# Reshaping a nanobody against a Rikenella lipocalin

The target is a lipocalin family protein, or possibly one domain of it, from an uncultured Rikenella species. The site lies mostly on its strands, where acidic residues such as D44, D72, E74 and E95 mingle with hydrophobic ones such as M42, I66, W76 and L97.

Target sequence: MTWEVYKTYYADEEGSEWDDEYGVAAGCQSFLIITANGTGAMEDIDEGNKHTTSFTYEIESGYVTITDSYGDTERWTVKSLTDKGLVLESICGNETLAIYYKRIK

Starting nanobody: QVQLQESGGGLVQAGGSLRLSCAASGRTIARFIMGWYRQAPGKERELVATIRSNGVTDYADSVRGRFTIARDNAKNTVYLQMNSLNPEDTAVYYCNAEPPLLGRRPGSDYWGQGTQVTVSS

Residues are numbered sequentially along each chain, not by an antibody scheme. All structures and changes in binding here come from computation, not experiment. Each design is made from, and compared with, the best so far, called the working design.

## Design 1: R27K/R31Y/L102F

With R27K/R31Y/L102F, the nanobody ranks far worse, and the start remains the working design. Originally, R27 rests on the target's Y10, R31 forms a salt bridge with its E95, and L102 nestles against its I66 and W76. The variant cannot be placed reliably, so its contacts are unknown. Phenylalanine may be too bulky at 102, but any of the three could be responsible.

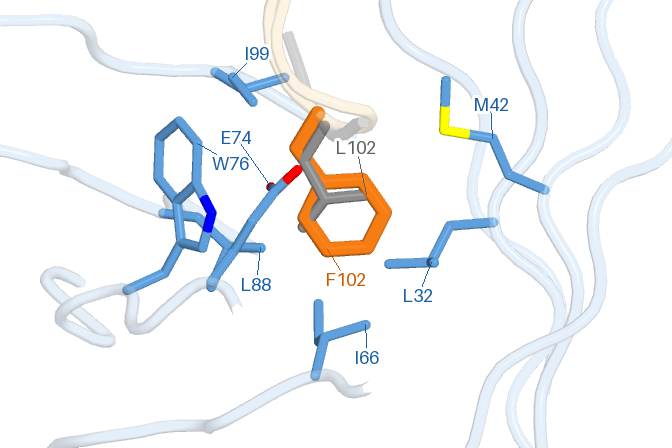
L102F near target M42, I66 and W76, with the old side chain gray, the new one orange and target residues blue. These views use one predicted model apiece and draw its polar contacts as dashes; a bond that most other predictions lack is treated as absent in the text.

## Design 2: L101R/L102M/R105M

Predicted affinity decreases sharply with L101R/L102M/R105M, and the replacements are dropped. L101 normally sits among the target's M42, T53, F55 and I66, while R105 pairs with its D19. No dependable complex emerges. Putting a charge in that largely hydrophobic patch is a plausible cost.

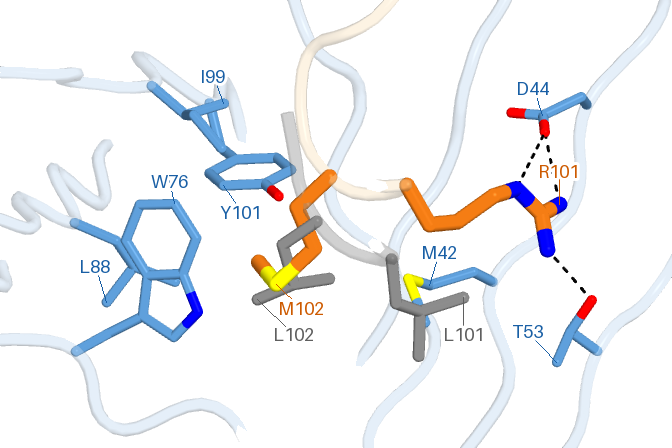
L101R and L102M near target M42, D44, T53 and W76.

## Design 3: A30S

A30S ranks about the same and is not kept. Alanine only grazes the target's E95, and so does serine, whose hydroxyl appears to add nothing useful.

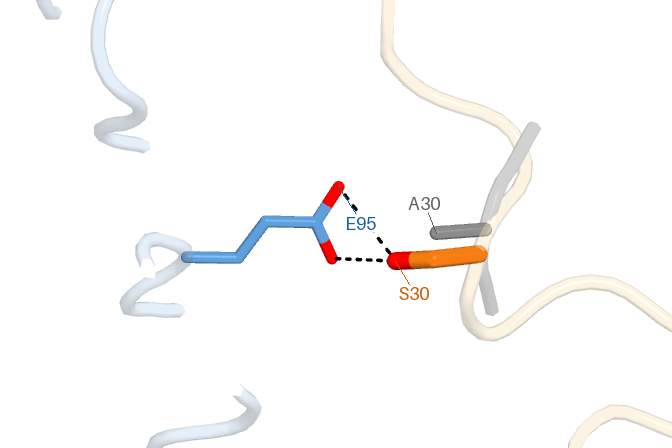
A30S beside target E95.

## Design 4: G26R/A30L/P100R

G26R/A30L/P100R ranks better and becomes the working design. Where proline merely brushed the target's E74, R100 forms salt bridges with D72 and E74, although the binder's R52 loses its own bridge to D72. L30 now leans on the target's C92, as do the binder's T28 and R31, and R26 just reaches the target's D12. Arginine suits this acidic surface, but the credit cannot be divided among the three.

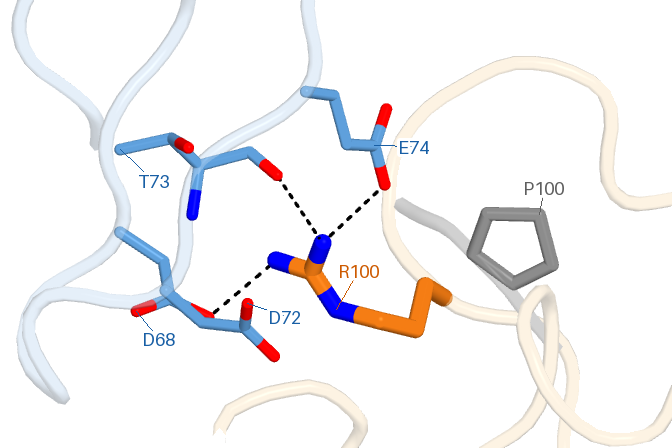
P100R near target D68, D72, T73 and E74.

## Design 5: G103E

Predicted affinity hardly changes with G103E, so the working design stays. Glycine skims the target's L97 and I99, whereas glutamate lies against W76 and L97. Contacts elsewhere come and go, including the loss of binder T28 against target C92, and the changes may cancel.

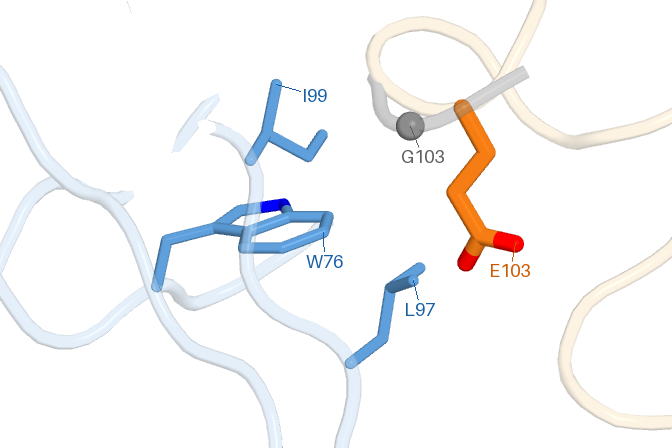
G103E near target W76, L97 and I99.

## Design 6: R31F

R31F ranks worse and is set aside. Arginine hydrogen-bonds to the target's S90 and forms a salt bridge with E95. Phenylalanine still touches C92 and E95 but can make neither polar interaction, and the binder's R27 also loses a bridge to E95. Those losses probably explain the decline in this background.

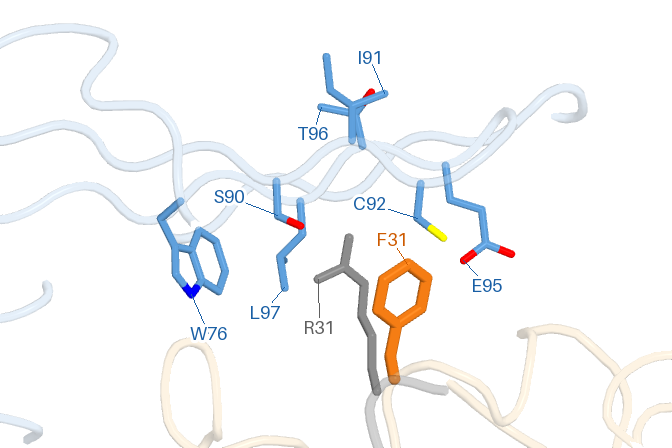
R31F near target S90, C92, E95 and L97.

## Design 7: R52Y/P106D/G107N

The combination R52Y/P106D/G107N ranks far worse and is discarded. In the working design, R52 pairs with the target's D68, P106 rests against its C28, S30 and D44, and G107 grazes its D46. The variant's position is uncertain, but removing a positive charge and adding a negative one near aspartates could well be unfavorable.

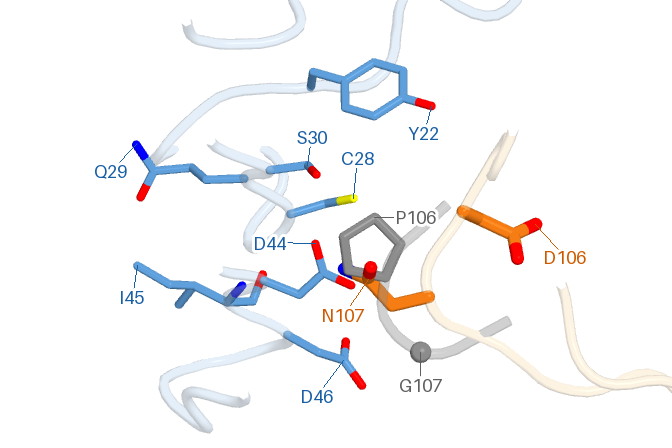
P106D and G107N, laid onto the working design's pose, near target C28, S30, D44 and D46.

## Design 8: R31F/G103E/R105Y

Predicted affinity increases with R31F/G103E/R105Y, making this the working design. F31 gives up arginine's polar bonds but stays on the target's C92, and E103 again meets W76 and L97. Y105 trades a salt bridge with the target's D19 for contact with Y22 and G23. Meanwhile, the binder's R52 and N54 both engage target D72.

Alone, R31F ranks worse and G103E is neutral. That points toward the tyrosine, but it is never tested alone and may depend on its companions.

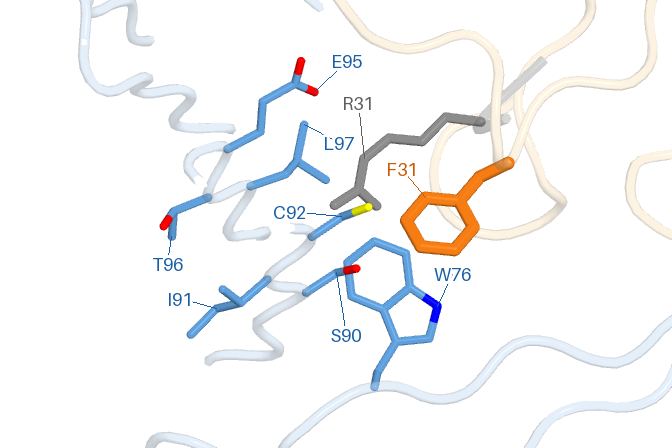
R31F near target W76, S90, C92 and E95.

## Design 9: R26G

Reverting with R26G leaves the ranking essentially unchanged, and R26 stays. Both residues hydrogen-bond to the target's Y10 through their own backbone, which suggests the side chain matters little at this stage.

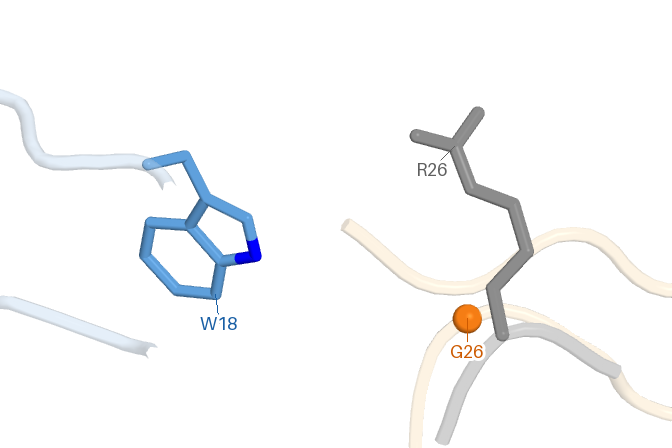
R26G with target W18.

## Design 10: L101N/E103W/Y105N

L101N/E103W/Y105N brings a large decrease in predicted affinity and goes no further. No trustworthy binding geometry is found. Asparagine is probably a poor substitute both for L101 against the target's M42 and F55 and for Y105 against its Y22. Tryptophan might also crowd the space E103 occupies beside target W76.

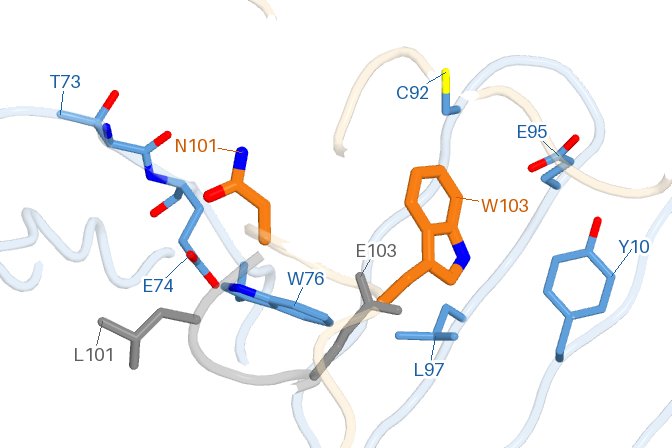
L101N and E103W, laid onto the working design's pose, near target E74, W76 and L97.

## Design 11: R27L/R100T/L102I

R27L/R100T/L102I ranks far worse, so none is adopted. By now R100 lies along the target's E74 and W76 and hydrogen-bonds to S90, a span threonine is unlikely to cover. R27 rests on target Y10, and L102 on M42, I66 and W76. With the variant's placement unresolved, the cause remains open.

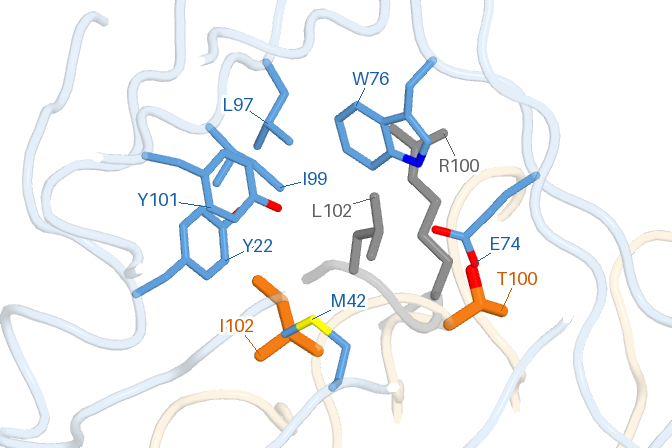
R100T and L102I, laid onto the working design's pose, near target M42, E74 and W76.

## Design 12: L101I/L102F/Y105P

For L101I/L102F/Y105P, predicted affinity decreases steeply, and the working design holds. Again no clear complex forms in the prediction. Both leucines use their backbone to hydrogen-bond to the target's E74, and differently shaped side chains might disturb that fit despite being hydrophobic. Proline also removes the ring that meets target Y22 and may bend the loop.

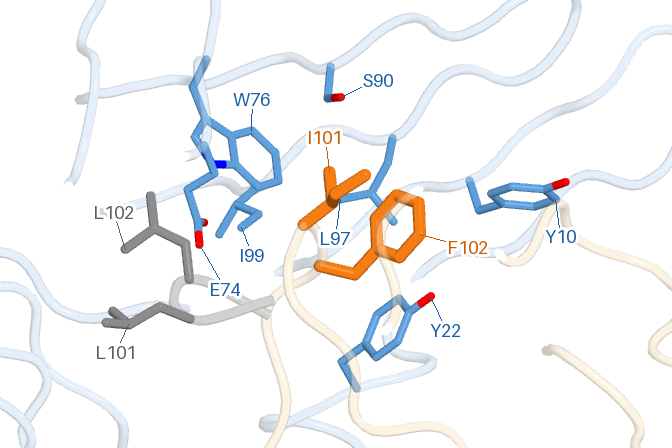
L101I and L102F, laid onto the working design's pose, near target E74, W76 and L97.

## Design 13: S53P

S53P ranks better and is carried forward. Serine has no lasting contact with the target, while proline sits against its D72. The binder's N54 gains a hydrogen bond to the backbone of target Y70, and R26 gains a salt bridge with target D12. Proline may hold CDR2 in a shape that suits this stretch.

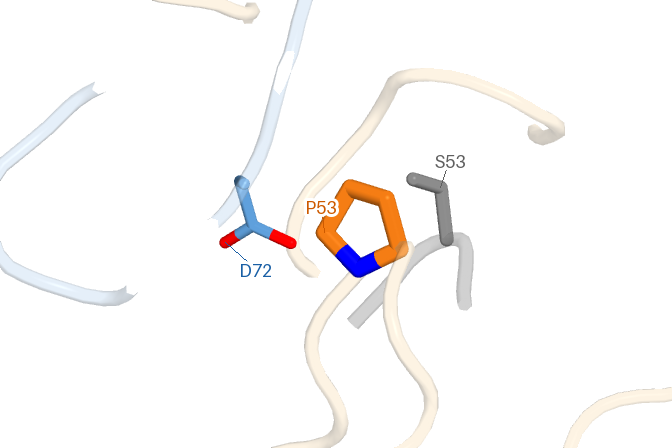
S53P beside target D72.

## Design 14: F31N/L102A/P106H

With F31N/L102A/P106H, the design ranks far worse and is abandoned. The nanobody shifts on the target. Position 31 moves from the target's C92 to E74, and position 106 leaves D44 and D46 for W76, L97 and I99. A102 keeps the backbone bond to E74 and touches W76, but loses M42 and I66. A smaller hydrophobic anchor may help the binder slide.

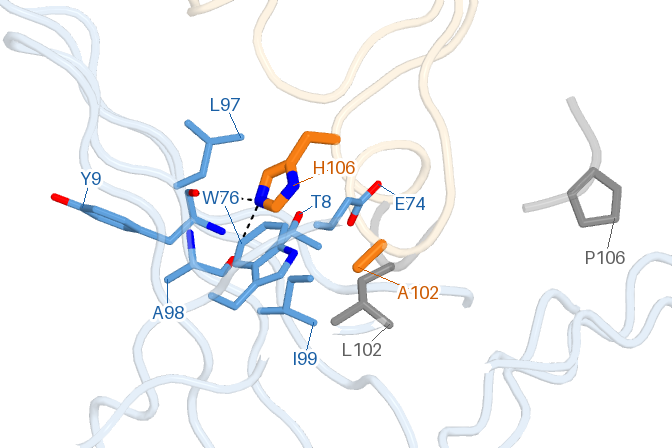
L102A and P106H near target E74, W76, L97 and I99.

## Design 15: R26K/N54D/R100N

Predicted affinity decreases greatly with R26K/N54D/R100N, which is not retained. The variant has no well-defined position. N54 hydrogen-bonds to the target's D72, so aspartate there could bring repulsion. Asparagine at 100 probably lacks the reach to target S90, while lysine at 26 at least preserves the charge facing target D12.

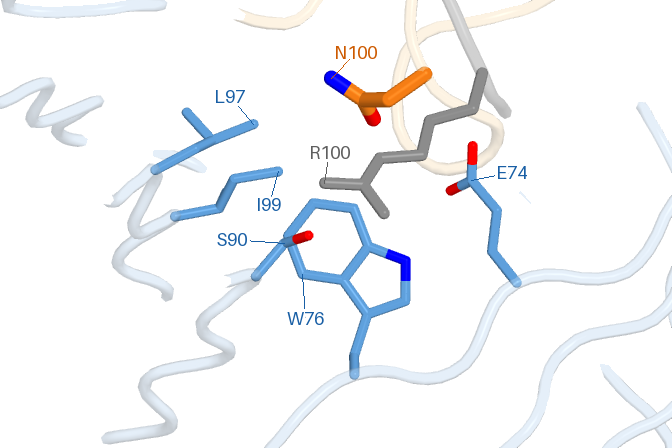
R100N near target E74, W76 and S90.

## Design 16: R52Q

On its own, R52Q ranks far worse, and arginine stays. R52 forms salt bridges with the target's D68 and D72 and lies against Y70, whereas glutamine makes only a glancing contact with D72. The binder's N54 loses hydrogen bonds nearby, and R26 loses its bridge to target D12. Arginine's charge and reach seem to secure this part of the interface.

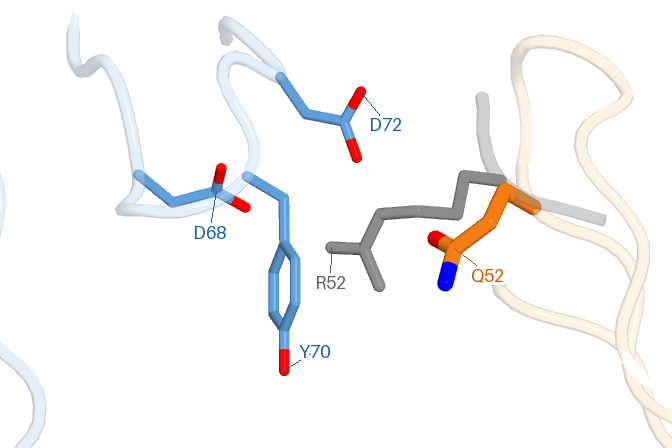
R52Q near target D68, Y70 and D72.

## What this target wants from a binder

The best overall is design 13, which carries G26R/A30L/R31F/S53P/P100R/G103E/R105Y and ranks far better than the start.

Final nanobody: QVQLQESGGGLVQAGGSLRLSCAASRRTILFFIMGWYRQAPGKERELVATIRPNGVTDYADSVRGRFTIARDNAKNTVYLQMNSLNPEDTAVYYCNAEPRLLERYPGSDYWGQGTQVTVSS

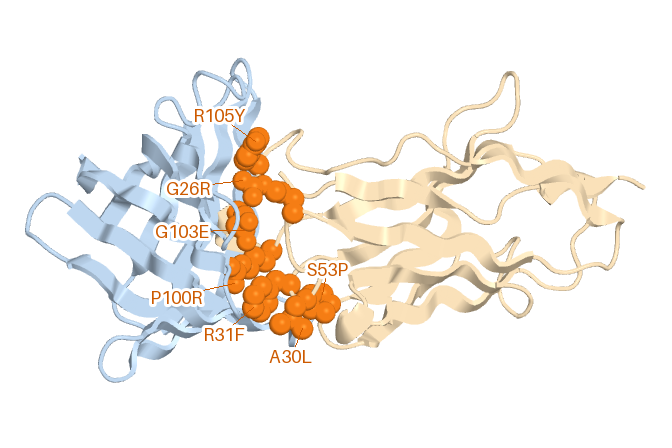
The whole final complex, with the target pale blue, the binder pale orange and side chains that differ from the start as orange spheres.

The predictions favor a CDR2 fitted to the target's D68, Y70 and D72. Single replacements support arginine at binder position 52 and proline at 53, with N54 supplying hydrogen bonds beside them.

In CDR3, they favor leucines at 101 and 102, set against the target's M42, F55, I66 and W76 and backbone-bonded to E74. Every design replacing either ranks far worse, though always with other changes present. On similarly mixed evidence, they favor a long arginine at 100, tyrosine at 105 against target Y22, and proline at 106.

CDR1 appears more forgiving at 26 and 30, while F31 against target C92 is favored only together with E103 and Y105. The predictions argue against removing the charge at 52, and more tentatively against reshaping the leucine pair, shortening R100 or placing aspartate beside the target's acidic residues.